Interviewer: A tyrosine stands out on a strand near the target's N-terminus. The target is a protein from Formicincola oecophyllae containing a cyanophage baseplate Pam3 plug gp18 domain, and the binder is a nanobody, numbered sequentially along its chain.

The target sequence is: MITIYFEPSQYTAPPFQFSCALAEDNMTVSITWNAAAGRWYFRLQDGSFETLLYRPLIASPVDYDFNLVAGLSASSIVFREATQMFEITP

The starting design is: QVQLQESGGGLVQAGGSLRLSCVASGRVTSILQSVWFRQAPGKERKFVAAIAGSNITYAESVKGRFTISRDNAKNTVHLQMNSLKPEDTAVYYCHSSFGGLSDSYWGKGTQVTVSS

Co-folded model of the target and the binder:
Amino acid sequence: MITIYFEPSQYTAPPFQFSCALAEDNMTVSITWNAAAGRWYFRLQDGSFETLLYRPLIASPVDYDFNLVAGLSASSIVFREATQMFEITP
Amino acid sequence: QVQLQESGGGLVQAGGSLRLSCVASGRVTSILQSVWFRQAPGKERKFVAAIAGSNITYAESVKGRFTISRDNAKNTVHLQMNSLKPEDTAVYYCHSSFGGLSDSYWGKGTQVTVSS
Repeated sequence: MITIYFEPSQYTAPPFQFSCALAEDNMTVSITWNAAAGRWYFRLQDGSFETLLYRPLIASPVDYDFNLVAGLSASSIVFREATQMFEITP
Repeated sequence: QVQLQESGGGLVQAGGSLRLSCVASGRVTSILQSVWFRQAPGKERKFVAAIAGSNITYAESVKGRFTISRDNAKNTVHLQMNSLKPEDTAVYYCHSSFGGLSDSYWGKGTQVTVSS
């Protein structure tokens, strides 16, 4: 399991992003502030930088895994609220 | 298959400086992200600084005083700590994630003590 720390910060350019190898492709994760919704959003892009998913960044509590890429990938990506870490299982 | 080891901690007077190092050994690949955290006795671990590629982020309490940097040839991440305050007293931990590996790693920590 790969863990990537996300420090919430004011709007930045470029946005917070990292690459990770999922079962289907090397992917790029970007986290951006959505001012209209007043919250952080999760974006997943494939190896051609096509957006596969754009959704609210939903945090998981200590005892439950909300898989951000459920139904899209055989891998999992969970954002753990207590640690502020993405937990990536390729 | 990777171990992280912090060094450079110690006792220093307020206003002083220390340079921390986090050396990765074993089957090391390219660093995706390295983060310094710190934990004072009886408190939660807190973010200090992160480096990922060209992106560098600091906690507001250390901005302007601390500088994170990376030496890829030596698989080492540094934290230069200047203008140290008693509030900076903590165990400092490094956390690193590596391209091509299936795990991320923590160091065992190095103590920094700033006396007034």

How does the nanobody meet that tyrosine?

Designer: Every structure and outcome here is computed, not measured. The tyrosine is the target's Y5, and the binder surrounds it with Q33 and V35 from CDR1 and F37 and F47 from the framework. CDR3 hydrogen-bonds to the target's M1 and T3, while the binder's F37, H95 and W106 lie against the target's M85.

Interviewer: Each round mutates the working design, meaning the best binder so far. What is the verdict on S104L?

Designer: Strongly detrimental, by prediction. The binder's S104, in CDR3, rests against the target's T3 and hydrogen-bonds to it, backbone included. With leucine, no reliable binding mode emerges. Leucine is bulkier and has no hydroxyl, so it probably suits this close polar contact poorly.

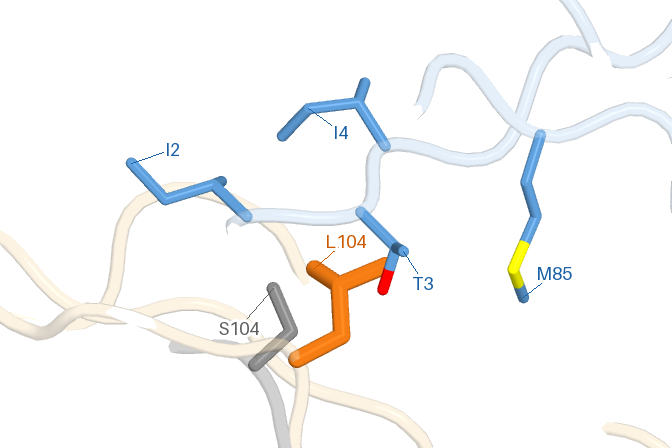
S104L overlaid on the earlier pose, with the old side chain gray, the new one orange, and the target's I2, T3, I4 and M85 blue. Dashes in these pictures mark polar contacts in a single prediction; a bond that most other predictions lack is treated as absent in the text.

Interviewer: Does S97F tend to improve or spoil binding?

Designer: It is predicted to spoil it badly. S97, also in CDR3, hydrogen-bonds to the backbone of the target's T3, and the phenylalanine variant has no dependable placement. I infer that there is little room for a ring so near the strand.

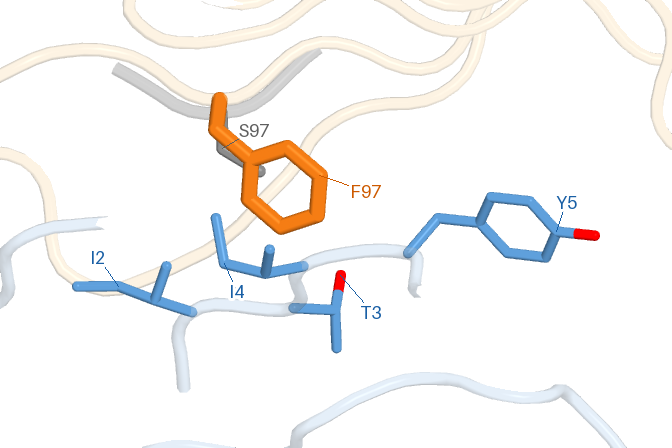
S97F overlaid on the earlier pose, beside the target's I2, T3, I4 and Y5.

Interviewer: Where does D103W stand relative to the working design?

Designer: Far behind in the predictions. D103 in CDR3 hydrogen-bonds to the backbone of the target's M1, and with tryptophan the complex becomes uncertain. A large aromatic group may be a poor substitute for a carboxylate at the end of the target's chain.

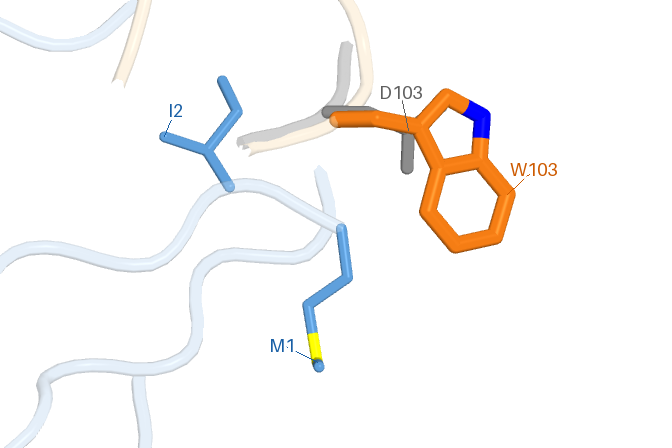
D103W with the target's M1 and I2.

Interviewer: Your verdict on Q33Y together with N55F?

Designer: Very detrimental, as modelled. The binder's Q33 touches the target's I4 and Y5 and hydrogen-bonds to the Y5 backbone, whereas N55 in CDR2 only grazes the target's P14. The double mutant finds no convincing pose. Losing the glutamine is a plausible cause, but this round cannot separate the two.

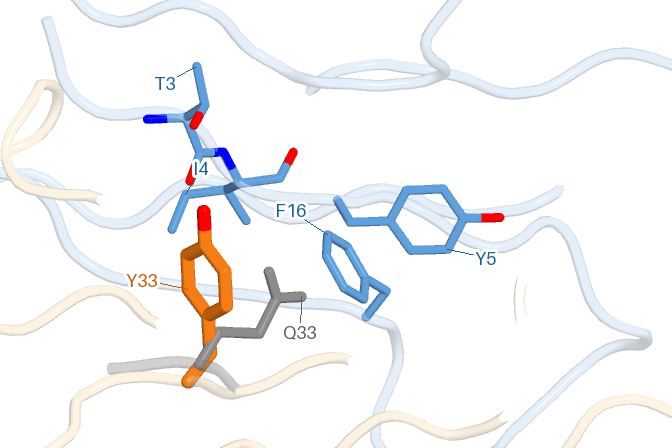
Q33Y overlaid on the earlier pose, near the target's T3, I4, Y5 and F16.

Interviewer: Does S102L help or hurt?

Designer: It is expected to hurt a great deal. S102 in CDR3 pairs backbone to backbone with the target's M1, and the leucine variant cannot be placed reliably. Leucine has the same backbone groups, so that contact does not explain the result.

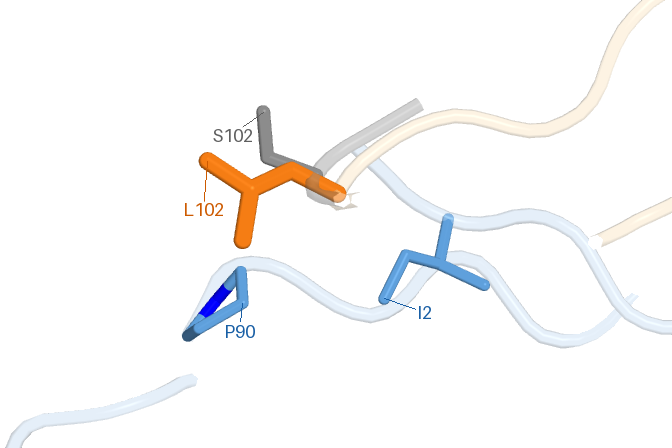
S102L overlaid on the earlier pose, with the target's I2 and P90.

Interviewer: How does L32A compare with the working design?

Designer: It is predicted to fall far behind. L32 in CDR1 only brushes the target's S19, yet alanine leaves the binding mode unresolved. Perhaps a longer side chain supports the loop, but so faint a contact offers no real explanation.

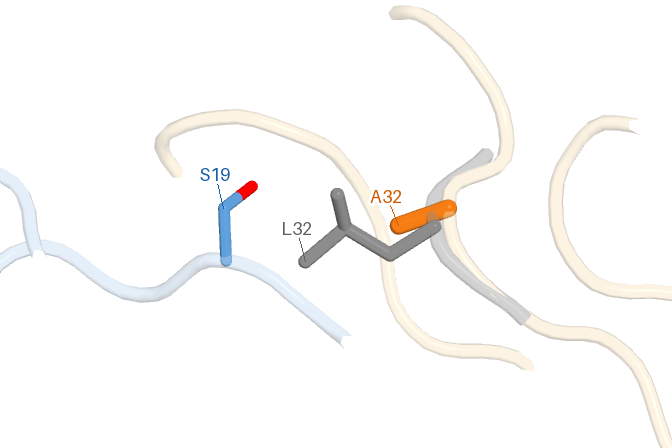
L32A overlaid on the earlier pose, near the target's S19.

Interviewer: And the verdict on N55D?

Designer: Sharply detrimental, computationally. Aspartate keeps roughly the shape of the binder's N55 and adds a negative charge, and no trustworthy complex results. The asparagine's glancing contact with the target's P14 does not account for that.

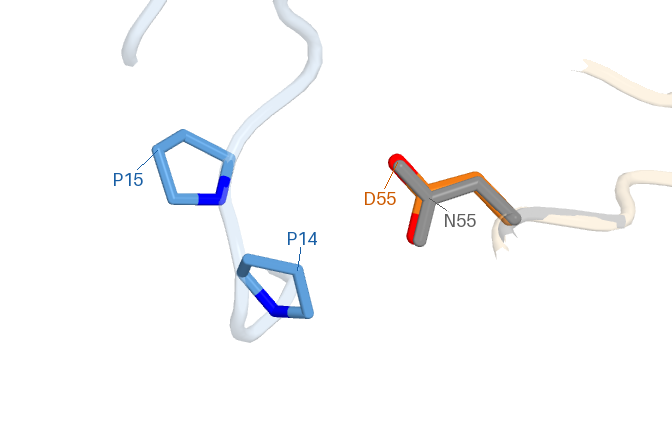
N55D overlaid on the earlier pose, near the target's P14 and P15.

Interviewer: Does S104K improve binding or spoil it?

Designer: The prediction is that it spoils it severely. The serine's hydrogen bonds and snug fit with the target's T3 give way to an uncertain pose. Lysine can donate hydrogen bonds but is long, so its failure alongside leucine's suggests that size matters here.

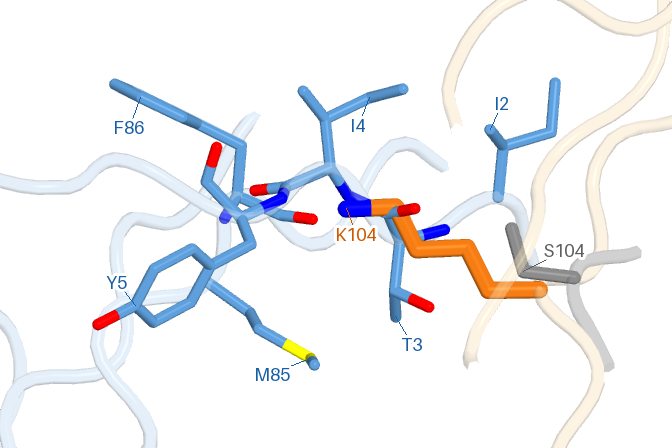
S104K overlaid on the earlier pose, among target residues including T3, Y5, M85 and F86.

Interviewer: Where does H95Y with S102D stand?

Designer: Far behind, as computed. H95 in CDR3 hydrogen-bonds to the target's T3 and nestles against both T3 and M85, while S102 supplies the backbone link to M1. The variant has no settled position on the target. Tyrosine may crowd the histidine's space, though either mutation could be responsible.

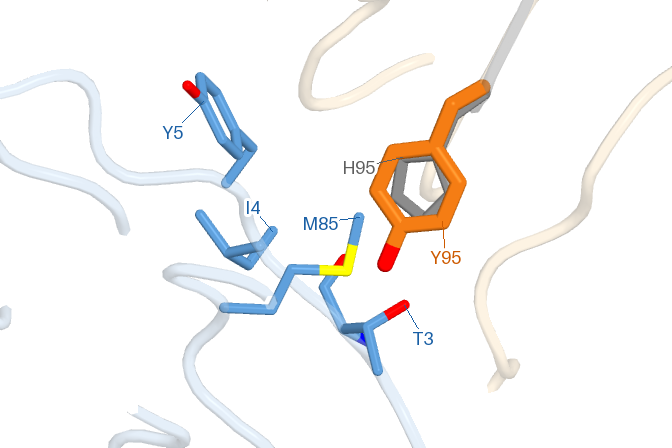
H95Y overlaid on the earlier pose, with the target's T3, I4, Y5 and M85.

Interviewer: What is the verdict on L32F plus S104D?

Designer: A large predicted loss. The binder's light touch on the target's S19 and its serine bonds to T3 are both altered, and no credible pose remains. That fits a preference for serine at binder position 104, but the phenylalanine may share the blame.

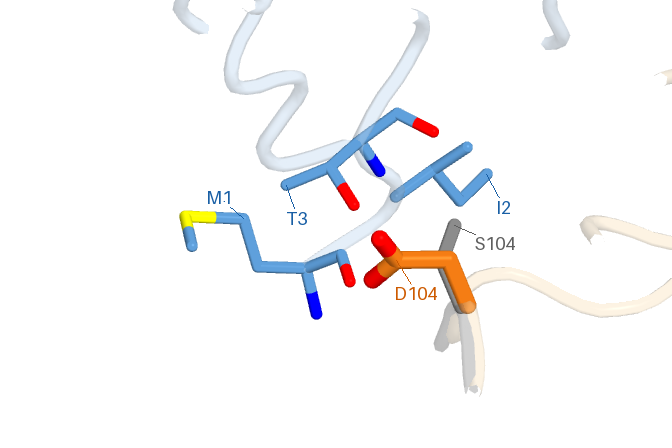
S104D overlaid on the earlier pose, beside the target's M1, I2 and T3.

Interviewer: Do D103M and S104Q together help or hurt?

Designer: They are modelled to hurt badly. The original neighbours hydrogen-bond to the target's M1 and T3, respectively, and their replacements yield no dependable complex. Methionine drops the charge and glutamine adds length, and I cannot say which matters more.

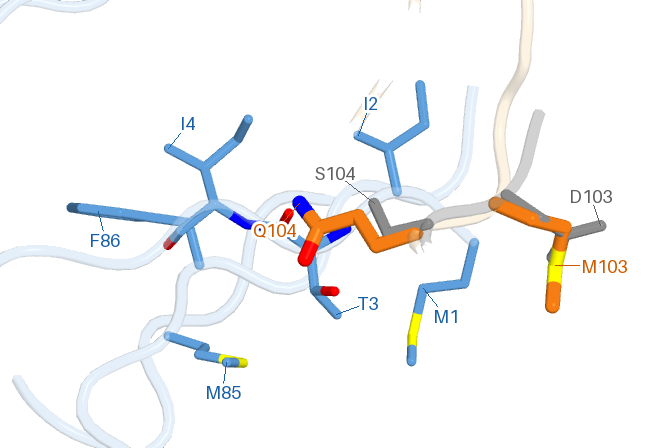
S104Q and D103M overlaid on the earlier pose, with target residues including M1, I2, T3 and M85.

Interviewer: Where does G99Y stand against the working design?

Designer: Ahead in the predictions, so it becomes the working design. G99 in CDR3 has no consistent target contact, and the tyrosine only skims the target's S19. However, the binder's L32 now settles against the target's I4. The benefit may be indirect, with the replacement of a flexible glycine steadying the neighbouring loops.

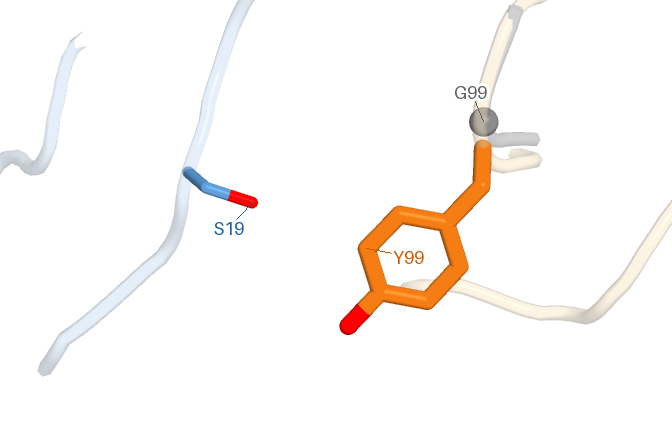
G99Y near the target's S19.

Interviewer: With that in place, what is the verdict on T57I?

Designer: Beneficial, by prediction, and it is carried forward with G99Y. T57 in CDR2 lies against the target's E7, and isoleucine extends that contact to Q10 and Y11. It keeps threonine's branched shape but offers more nonpolar surface, which probably suits the carbon-rich parts of those side chains.

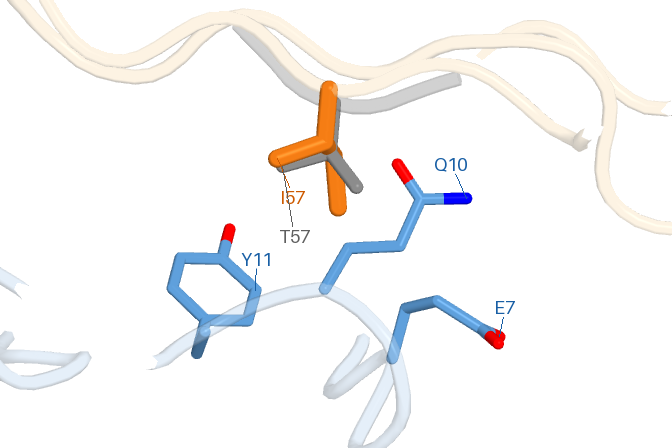
T57I with the target's E7, Q10 and Y11.

Interviewer: Does I57T combined with S102Y improve matters or spoil them?

Designer: It is predicted to spoil them, plainly though not drastically, so the working design stays. Back as threonine, binder position 57 loses its steady contact with the target's E7, Q10 and Y11. Y102 keeps the backbone bond to M1 and also reaches the target's P90. Giving up isoleucine could explain the loss, so the tyrosine's own effect is unclear, but a large residue there can coexist with the pose.

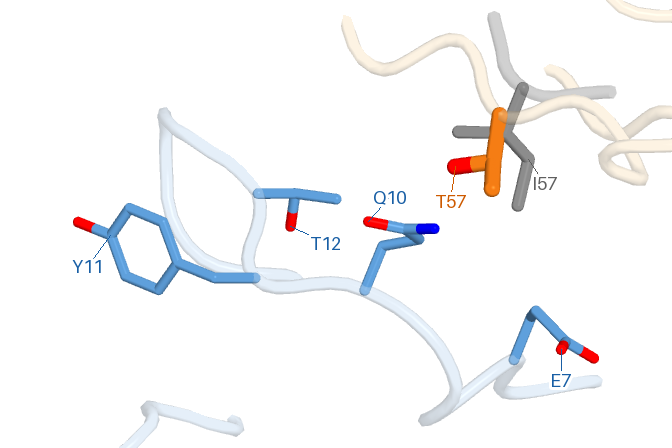
I57T beside the target's E7, Q10, Y11 and T12.

Interviewer: Where does D103L stand?

Designer: Far behind, as modelled. The aspartate's hydrogen bond to the target's M1 backbone disappears, and leucine only grazes M1 and I2. Next door, the binder's S104 gains a hydrogen bond to T3 but loses the backbone pairing it has with M1 in the working design. As with tryptophan, a hydrophobic side chain seems to unsettle this stretch of CDR3.

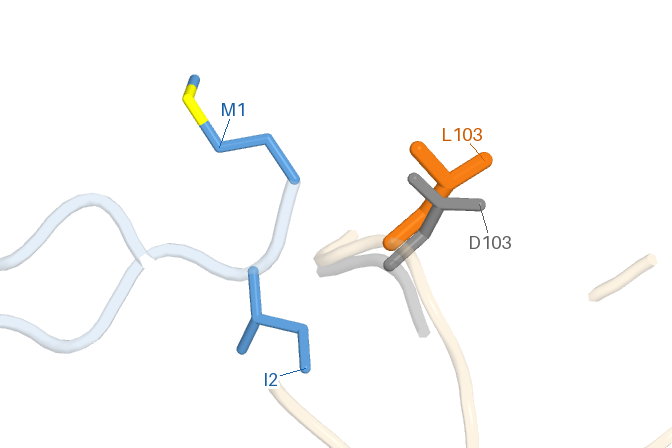
D103L with the target's M1 and I2.

Interviewer: Your verdict on S97L?

Designer: Heavily detrimental in the predictions. The serine hydrogen-bonds to the backbone of the target's T3, while the leucine variant has no reliable pose. Together with phenylalanine, this suggests that bulky hydrophobic groups do not fit here.

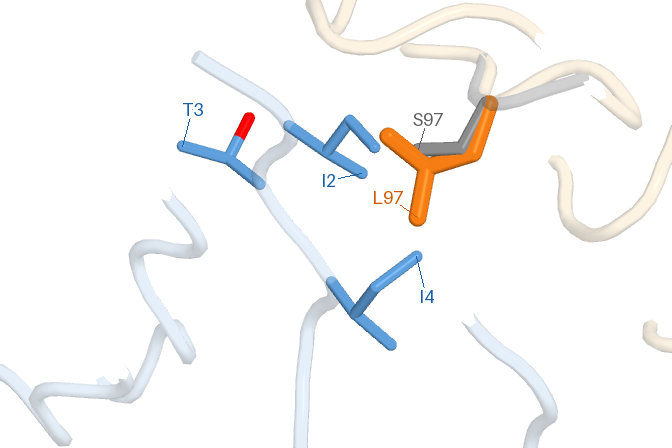
S97L overlaid on the earlier pose, beside the target's I2, T3 and I4.

Interviewer: Does L32Q with D103E help or hurt?

Designer: It is predicted to help, and both mutations join the working design. Q32 preserves leucine's contact with the target's I4, and it adds a hydrogen bond to the S19 backbone, as an amide side chain can. E103 gives up the aspartate's bond to M1 and only brushes M1 and I2, and the binder's S97 loses its bond to T3, so neither bond appears indispensable. Glutamate does keep the negative charge that tryptophan, methionine and leucine lack, which may be what matters. Neither mutation can be credited alone.

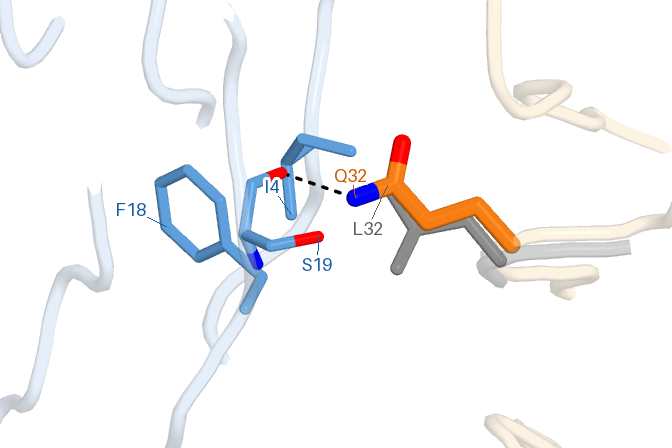
L32Q with the target's I4, F18 and S19.

Interviewer: How does N55D with I57T compare with that working design?

Designer: It is computed to trail far behind. At this stage the binder's N55 has no regular target contact and I57 rests on the target's E7. With both changed, the pose becomes uncertain. Each mutation has appeared in a weaker variant before, so either could contribute.

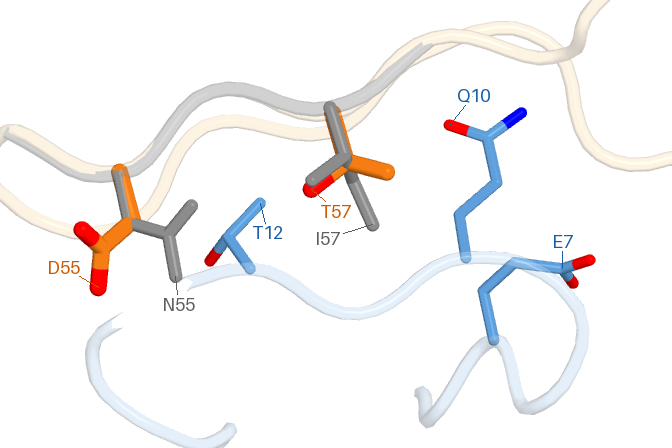
I57T and N55D overlaid on the earlier pose, near the target's E7, Q10 and T12.

Interviewer: And the verdict on N55D alone, keeping I57?

Designer: Again a large predicted loss, with no dependable pose, so the aspartate is enough by itself. Since N55 makes no steady contact, the interface does not explain why. The charge might disturb CDR2 or repel the target's acidic E7, but that is conjecture.

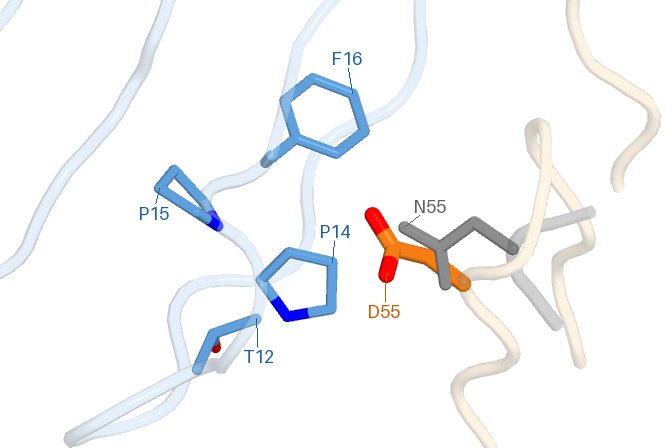
N55D near the target's T12, P14, P15 and F16.

Interviewer: Which design is best overall?

Designer: The one carrying L32Q, T57I, G99Y and D103E. It is predicted to be far better than the start, and its interface is modelled with confidence.

Its sequence is: QVQLQESGGGLVQAGGSLRLSCVASGRVTSIQQSVWFRQAPGKERKFVAAIAGSNIIYAESVKGRFTISRDNAKNTVHLQMNSLKPEDTAVYYCHSSFYGLSESYWGKGTQVTVSS

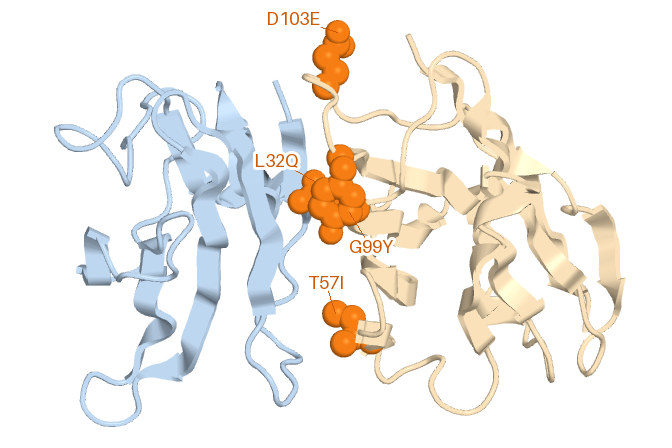
The whole final complex, with the target pale blue, the binder pale orange, and side chains that differ from the start as orange spheres.

Interviewer: So what does this target want from a binder?

Designer: The predictions favor a binder that follows the N-terminal strand with hydrogen bonds and covers Y5 and M85 with nonpolar surface. The binder's V35, F37 and F47 enclose the target's Y5, and Q33 bonds to its backbone. F37, H95 and W106 cover the target's M85. H95 and S104 hold T3, while the backbones of S102 and S104 pair with M1. The valine and those framework aromatics are never varied, so their case rests on contacts alone.

Around that core, the predictions favor isoleucine at binder position 57, against the target's E7 and next to the binder's Y58, which makes a backbone hydrogen bond to Q10. They also favor tyrosine over glycine at 99 and, as a pair, glutamine at 32 to reach I4 and S19 with an acidic residue at 103.

They disfavor bulky replacements for the binder's serines at 97 and 104, hydrophobic residues at 103, leucine at 102, alanine at 32 and aspartate at 55. The modelled gains come from the margins of the site, with small polar side chains kept close to the target's T3.